The target is a TetR family transcriptional regulator from Mycobacteriales.

Target sequence: MSTARRTRKSAEQRRDELLRCAVRVSVTDGLAAITLRRVATDLGVTPGLVSHYFSTAEQLVAGTFTSAAESDLERLLDRAESARPGAATVALIDAVLDDEARQGSALWLDAWSLGRWNAPLRAELTRLDAEWKRRVAELVAADAQAGTVRITDDAVSTATRLMTMLDGLSVQVVTRAASQADVRSIAHSYAQLELGL

Starting nanobody, numbered sequentially rather than by an antibody scheme: QVQLVESGGGLVQVGGSLRLSCVVSGSVSLGNLMGWYRQAPGKRREMVADIDLFDFTSYAGSVKGRFTISRDNAKKTSYLQMNNVKPEDTGVYYCRLRSRSSYWGQGTQVTVSS

Computed backbone of the complex, before any changes:
């Protein structure tokens, strides 16, 4: 095996490298700052290499959001599912409002704004919102079955109201409209009412 | 078909160091999240550290500053560098690959002795 063979990356590895770079651009300058040329420059590769994987800036932005958001959602779900049996929904609420989740909240805020005009991004927002709602509803249903929460209607409706509340509070933290302590207090008060705690 | 194989466990003295490795085999991408969990006797399995595709890491509070997670995507491997180990670090360490599906290794024993 030669050194040249070991340095040649698979298509998957190269795509992941491009997306990692784009995520760093997003963290530094916002999701809208991602362009094919910016990623090529930052990685020291040709724009043609980037365009091989993502033919437009809109597609690169959408792909970057999707990959980063899926990763963020799985981390949040992992925190919730690692809680004691019956405590997953409350653990999810705490995880979403934790300092470690702020980068993900900023990512979603950028995506909501850009999704007004970027159709590929808007499609991913719709898909991920539906998937997120389903996954959270599963946590709510499991906790309700365990008897640790009490819901008034169904798990999907409950999850939707919780997600809507968390989305709003996350925006207030990211935009500095409210302190993290204040939004955590609001979320806990809401959760007590919503989940019969 | 997808297998996660841990290695590097064993006996280590208090204050010592140990490096765990987890190799992913099979036809699956590395997924969104690679992580290490541990279970002490009589305790629930707990998260120790994880790393996503973008190299963002998270750590349990009890290991922050002492443990470091990393990944090598070319080798499909994650590593847990355990420094300044304490008796409470004793347990079975499991690696995990998480995407929409979750895959676990068989676990490797770490025993911290004085």
């Amino acid at each position: 095996m030669s050194t040249a063979r070991r340095t040649r990356k698979s298509a998957e590895q190269r795509r992941d490298e491009l997306l990692r770079c784009a995520v760093r651009v997003s963290v530094t300058d916002g999701l809208a700052a991602i362009t094919l040329r910016r990623v090529a420059t930052d990685l020291g590769v040709t724009p043609g290499l980037v365009s091989h994987y993502f033919s437009t800036a809109e597609q690169l932005v959408a792909g970057t959001f999707t990959s980063a958001a899926e990763s963020d959602l799985e981390r949040l779900l992992d925190r919730a599912e690692s809680a004691r049996p019956g405590a997953a929904t409350v653990a999810l609420i705490d995880a979403v409002l934790d300092d470690e989740a702020r980068q993900g909240s900023a990512l979603w805020l950028d995506a909501w704004s850009l999704g007004r005009w970027n159709a590929p991004l808007r499609a991913e927002l719709t898909r991920l919102d539906a998937e997120w709602k389903r996954r959270v509803a599963e946590l709510v249903a499991a906790d309700a079955q365990a008897g640790t929460v009490r819901i008034t209607d169904d798990a999907v409706s409950t999850a939707t109201r919780l997600m809507t509340m968390l989305d709003g509070l996350s925006v207030q933290v990211v935009t500095r409209a409210a302190s993290q302590a204040d939004v955590r207090s609001i979320a806990h008060s809401y959760a007590q009412l919503e989940l019969g705690l | 078909q997808v297998q996660l194989v841990e290695s590097g466990g064993g006996l280590v003295q208090v204050g010592g160091s140990l490096r765990l490795s987890c190799v992913v085999s099979g036809s699956v991408s590395l997924g969104n999240l690679m992580g290490w969990y541990r279970q002490a006797p009589g305790k629930r399995r707990e998260m120790v550290a994880d790393i996503d595709l973008f190299d963002f890491t998270s750590y349990a509070g009890s290991v922050k500053g002492r443990f470091t997670i990393s990944r090598d995507n070319a080798k499909k491997t994650s590593y847990l560098q355990m420094n300044n180990v304490k008796p409470e670090d004793t347990g079975v360490y499991y690696c995990r690959l998480r995407s929409r599906s979750s895959y676990w290794g068989q676990g490797t024993q770490v025993t911290v002795s004085s």

All structures and outcomes here are predictions from a structural model, and none has been verified by experiment.

Would swapping the starting nanobody for the N32L+L53Q+T57P+S102G candidate improve our hit against the target?

Yes, a predicted improvement. The binder's L32 rests against target E74, where asparagine had no steady contact. Its Q53 hydrogen-bonds to target S71 and, through its backbone, to R20, both of which leucine only grazed. P57 and G102 make little or no contact. Elsewhere, binder Y37 gains a hydrogen bond to target S82, while binder D52 and S58 each lose one. The new contacts at 32 and 53 may explain the gain, though no edit is isolated. This candidate becomes the parent sequence, the base for further edits.

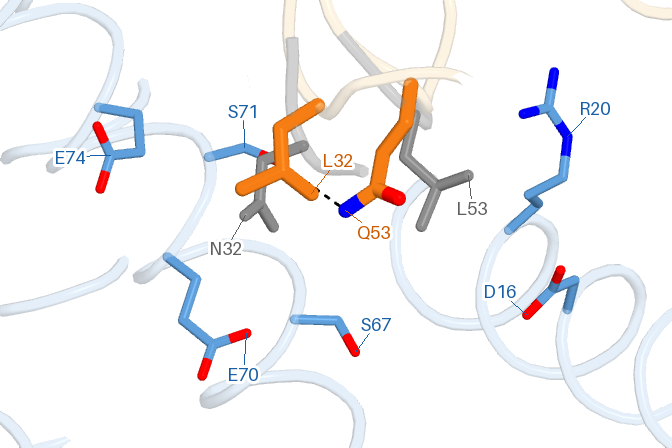
L53Q and N32L near target R20, S71 and E74, with old side chains gray, new ones orange and target residues blue. In every panel, a dashed line is a polar contact in that particular model; some don't hold up in repeat predictions, and the text doesn't count them.

In which direction does S58R shift affinity for the target?

Downward; predicted affinity drops sharply. The binder's S58 hydrogen-bonds to target R79. Arginine loses that bond and, although it lies against target R75, brings a positive charge close to both R75 and R79. Repulsion is the likely cause, and the binder's framework residues Y37, R44 and M47 lose contacts too. The parent sequence keeps its serine.

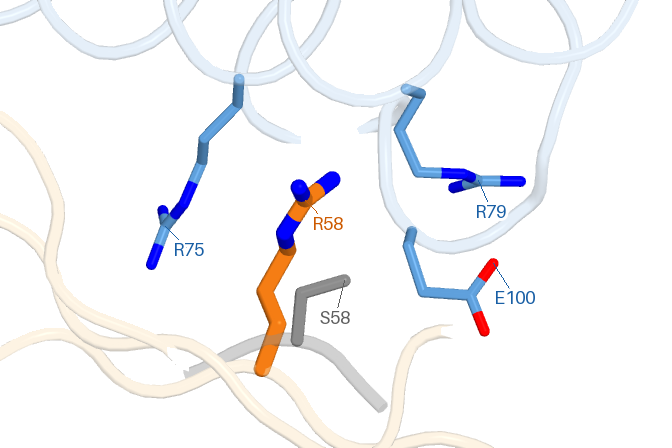
S58R beside target R75, R79 and E100.

Would L32F+S58V+Y59D+R96S be a stronger or a weaker candidate for binding the target?

Much weaker, the model suggests, so it is dropped. The candidate cannot be placed reliably on the target, leaving only the old contacts as clues. S58V removes the hydroxyl that bonds to target R79, and R96S removes a salt bridge to target D78. Either could matter, as could a bulkier residue 32 against target E74.

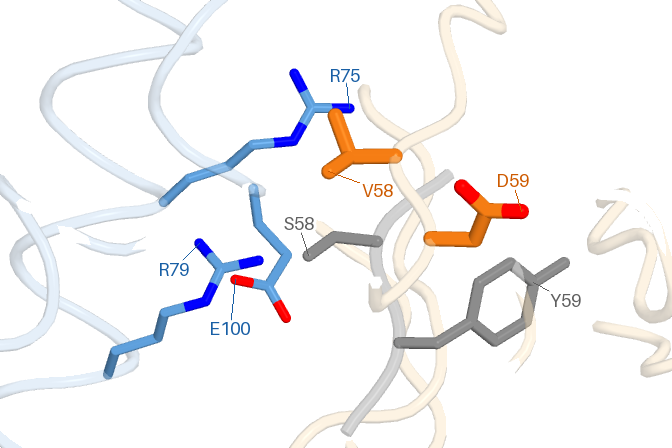
S58V and Y59D with target R75, R79 and E100.

Can I order D52E+F54Y+D55N+R100Y without worrying about losing binding?

No, binding is expected to fall steeply, and no dependable complex emerges. D55N and R100Y remove the charges that pair with target R20 and E131, respectively. F54Y adds a hydroxyl to a ring nestled among target R20, V23, S67, A68 and S71, and D52E lengthens a partner of target R75. The blame cannot be divided, and the parent sequence stands.

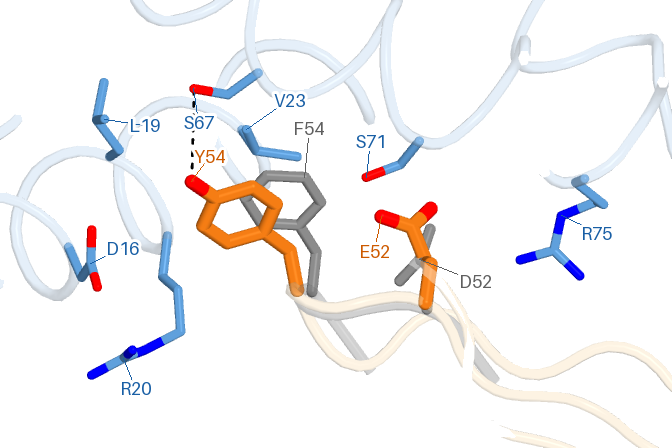
F54Y and D52E among target R20, V23, S67, S71 and R75.

May I ask whether L33Y+F54Q+D55F+R100F is bad news for binding?

Yes, the prediction is very bad news, and the edits are discarded. In the parent sequence, L33 fits against target R75 and D78, where tyrosine may be too large. F54Q gives up the ring next to target V23, and the two new phenylalanines cannot replace the salt bridges to target R20 and E131. These are inferences, since the candidate's bound position is uncertain.

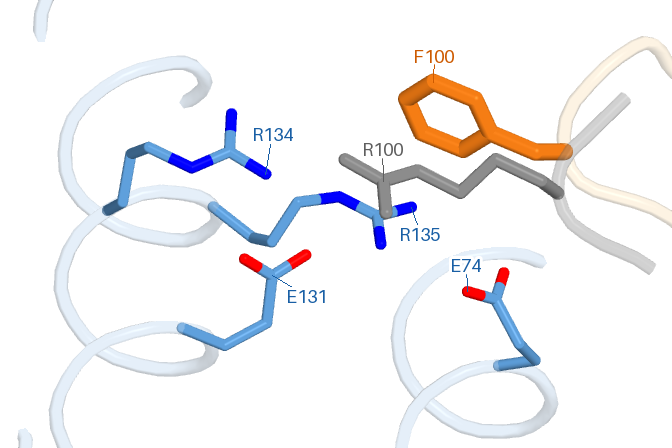
R100F, laid onto the parent sequence's pose, near target E131, R134 and R135.

Does G31L+D55G+R98F+S101D leave binding intact?

No, it severely impairs predicted binding, and the model finds no convincing fit. The binder's R98 forms salt bridges with target E74, D78 and E81, an acidic cluster that phenylalanine would probably suit poorly. D55G also removes the bridge to target R20, while binder positions 31 and 101 have no steady contacts to lose. Lost charge pairing is a plausible cause, and nothing carries forward.

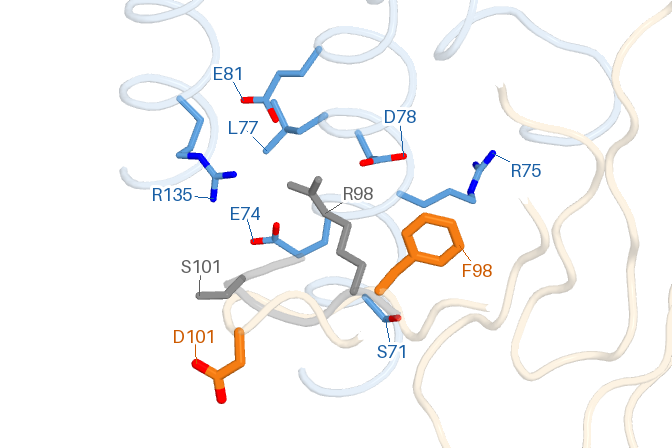
R98F and S101D with target E74, L77, D78 and E81.

Would swapping the parent sequence for the D52N candidate improve our hit?

No, it is predicted to be a lateral change. The binder's D52 forms a salt bridge with target R75, whereas the similarly sized but neutral asparagine hydrogen-bonds to target S71. The trade seems even, perhaps because binder D50 already pairs with R75. The parent sequence is unchanged.

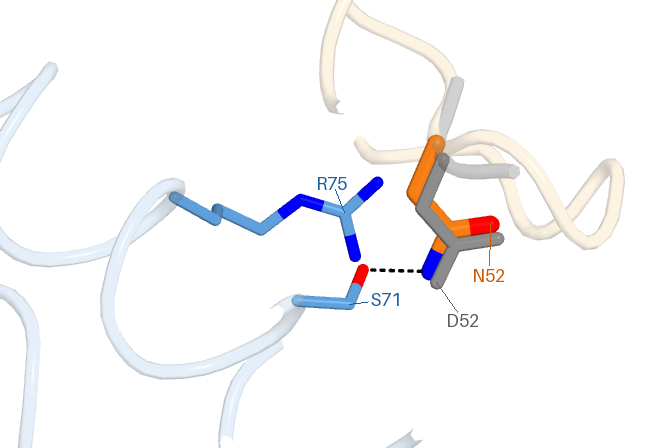
D52N beside target S71 and R75.

Which way does G31L+D52N+R100G+S101G move affinity?

Upward; affinity is predicted to rise. The binder's R100 bridges to target E131 but also sits near the positive R134 and R135. Glycine sheds both the attraction and the repulsion, only brushing target E74 and R135. Binder N52 leans on target S71 instead of pairing with R75, L31 and G101 make no lasting contact, and binder K64 loses its bridge to target E100.

Since D52N alone changes little, the other edits probably contribute. Relief of repulsion is one possibility, but the contacts do not clearly explain the gain. All four edits enter the parent sequence.

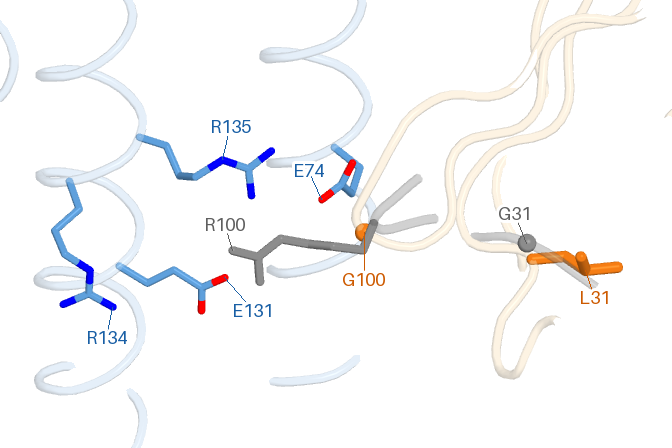
R100G and G31L with target E74, E131, R134 and R135.

Is L32A+D50R+I51W+G100S a stronger or a weaker candidate?

Far weaker, by prediction, with no trustworthy bound structure. The binder's D50 pairs with target R75 and R79, so reversing its charge could turn attraction into repulsion. L32A also trims the side chain lying against target E74, and I51W adds considerable bulk. D50R is a natural suspect but is not tested alone, and the candidate is set aside.

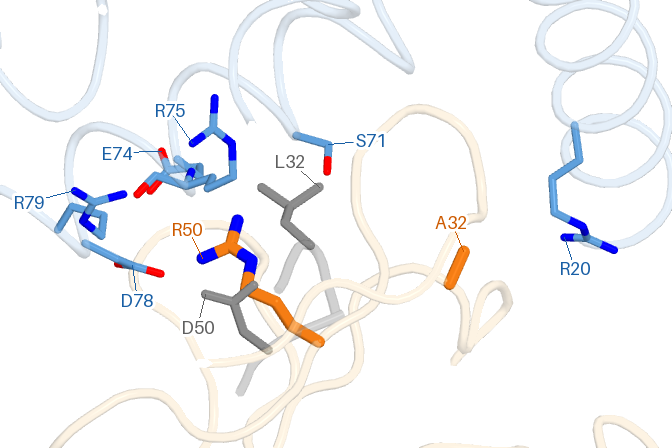
D50R and L32A near target E74, R75, D78 and R79.

Can I order I51E+F56Y+R96H+R98H and count on keeping binding?

No, a large loss is expected, and the model cannot settle on a binding position. Histidine is shorter than arginine and mostly neutral, so it probably cannot sustain the bridges from binder R96 and R98 to the acidic patch around target D78. F56Y adds a polar group to the ring touching target V23 and V27, and I51E puts a charge at a usually inward-facing position. The parent sequence stays.

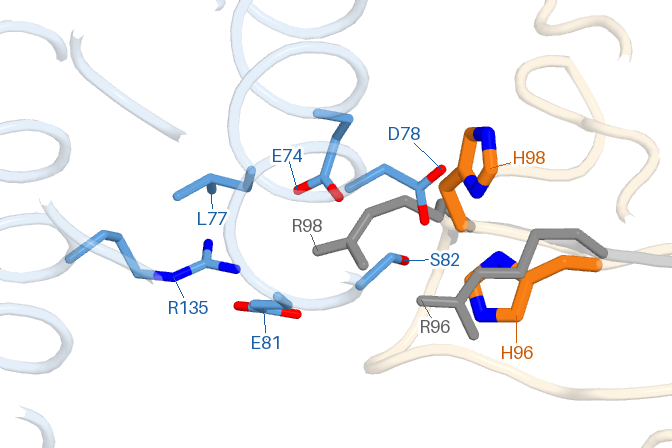
R98H and R96H, laid onto the parent sequence's pose, near target E74, D78 and E81.

If you don't mind my asking, is L30K bad news for binding?

No, it is predicted to be good news. The binder's L30 has no stable contact, while the long, positive lysine reaches target E70 and forms a salt bridge. As the only edit, L30K earns the credit, most likely by adding a charge pair while the existing contacts hold. It joins the parent sequence.

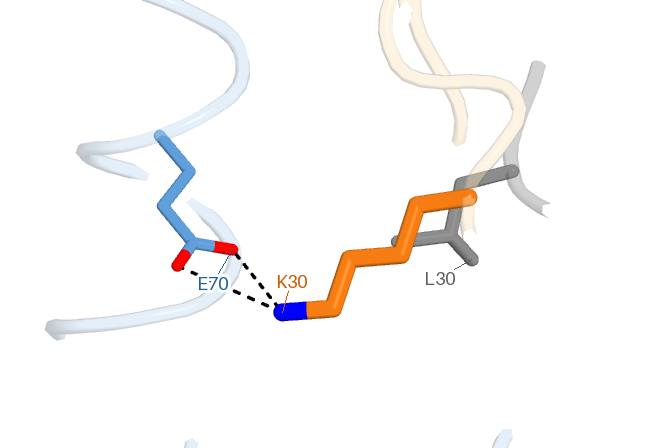
L30K beside target E70.

Does F54E leave binding intact?

Yes, computed binding is essentially untouched. The binder's F54 lies against target R20, V23 and S67. Glutamate still touches R20 and V23 and hydrogen-bonds to target S67 and S71. Next door, binder Q53 gains a bond to S67 and loses its backbone bond to R20. Polar contacts appear to make up for the ring on this partly polar surface. With no gain, the parent sequence keeps F54.

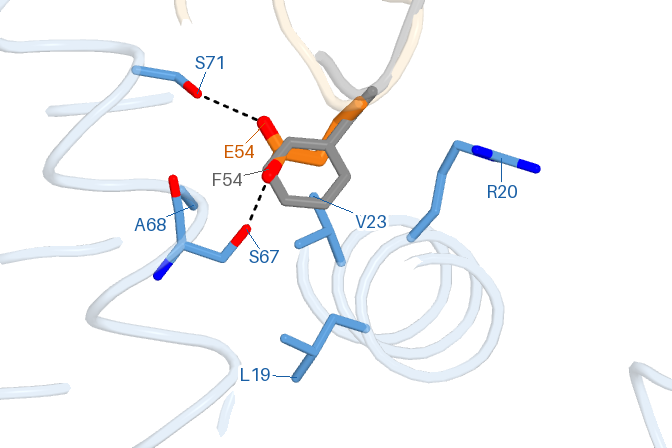
F54E among target R20, V23, S67 and S71.

Would replacing the parent sequence with I51D+N52F+F54V+S58L improve our hit?

No, the model predicts a major setback and offers no reliable arrangement of the two proteins. S58L removes the hydroxyl bonding to target R79 and E100, and N52F puts a large ring where a small amide meets target S71. Valine at 54 may be too short for the contacts that phenylalanine and glutamate both make, and I51D might disturb the binder's core. None of the edits is isolated, and none is kept.

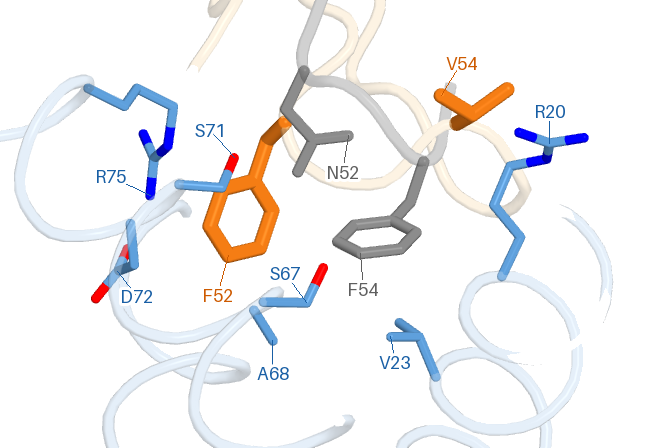
F54V and N52F with target R20, V23, S67, S71 and R75.

In which direction should D50Y+Q53K+S58A+R98H shift affinity?

Downward, by a wide predicted margin, so the parent sequence remains. The new contacts are too uncertain to read, but the old ones suggest why. D50Y and S58A remove both polar partners of target R79, and R98H likely weakens pairing with target E74, D78 and E81. Q53K replaces a hydrogen-bond partner of target S71 with a positive charge near target R20.

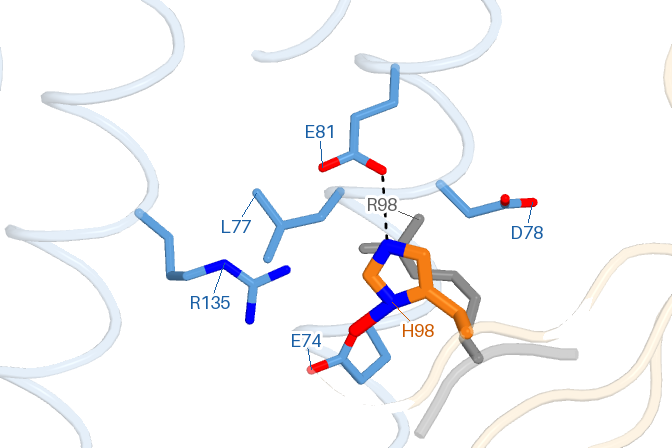
R98H near target E74, L77, D78 and E81.

Would L33Q+D50I+I51Y+R96S make a stronger or a weaker candidate?

Much weaker, it seems from the prediction, which yields no credible docking. D50I forfeits the salt bridges to target R75 and R79, and R96S the one to target D78. L33Q puts a polar side chain where leucine rests on R75 and D78. These edits converge on one stretch of target helix, which may explain the loss, and the candidate is dropped.

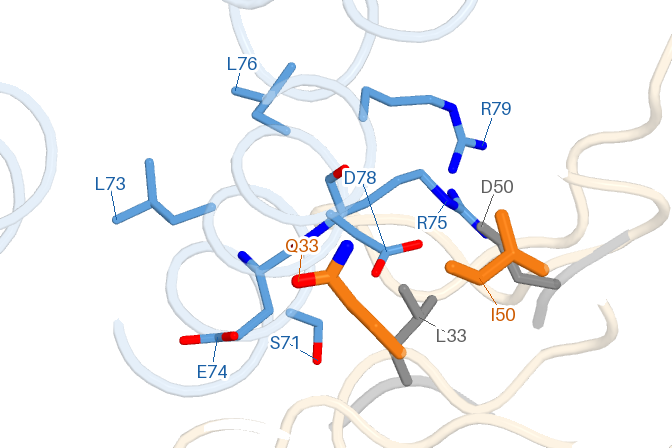
L33Q and D50I, laid onto the parent sequence's pose, near target R75, D78 and R79.

Which candidate comes out best overall?

It is the one carrying L30K+G31L+N32L+D52N+L53Q+T57P+R100G+S101G+S102G. Its interface is modelled with confidence, and it is predicted to bind far better than the starting nanobody.

Final sequence: QVQLVESGGGLVQVGGSLRLSCVVSGSVSKLLLMGWYRQAPGKRREMVADINQFDFPSYAGSVKGRFTISRDNAKKTSYLQMNNVKPEDTGVYYCRLRSGGGYWGQGTQVTVSS

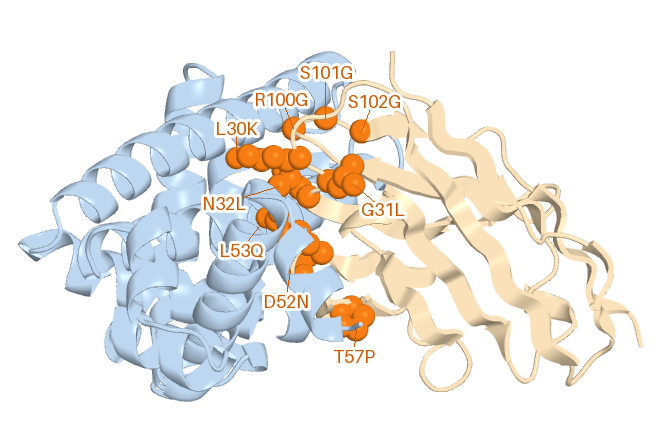
The whole final complex, with the target pale blue, the binder pale orange and side chains that differ from the start as orange spheres.

What does this target want from a binder?

The predictions favor matching the charges along the target helix that includes E70 through E81. Positive binder side chains meet its acids: K30 pairs with E70, R96 with D78, and R98 with E74, D78 and E81. The target's R75 and R79 are met by the binder's acidic D50, with the small, polar S58 also bonding to R79. On a neighboring helix, target R20 pairs with binder D55.

Around these charges, the favored binder has leucines at 32 and 33 against target E74, R75 and D78, a hydrogen-bonding glutamine at 53 near target S67 and S71, and phenylalanine at 56 over target V23 and V27. Its framework residues Y37, R44 and M47 extend the contact. There is some freedom at binder position 52, which accepts aspartate or asparagine, and at 54, which accepts phenylalanine or glutamate. The salt bridge from binder R100 appears dispensable.

The clearest thing to avoid is arginine at binder position 58, beside the target's own arginines. The predictions also disfavor every candidate that replaces binder D50, D55, R96 or R98, although those replacements always come with other edits, so the importance of each remains an inference.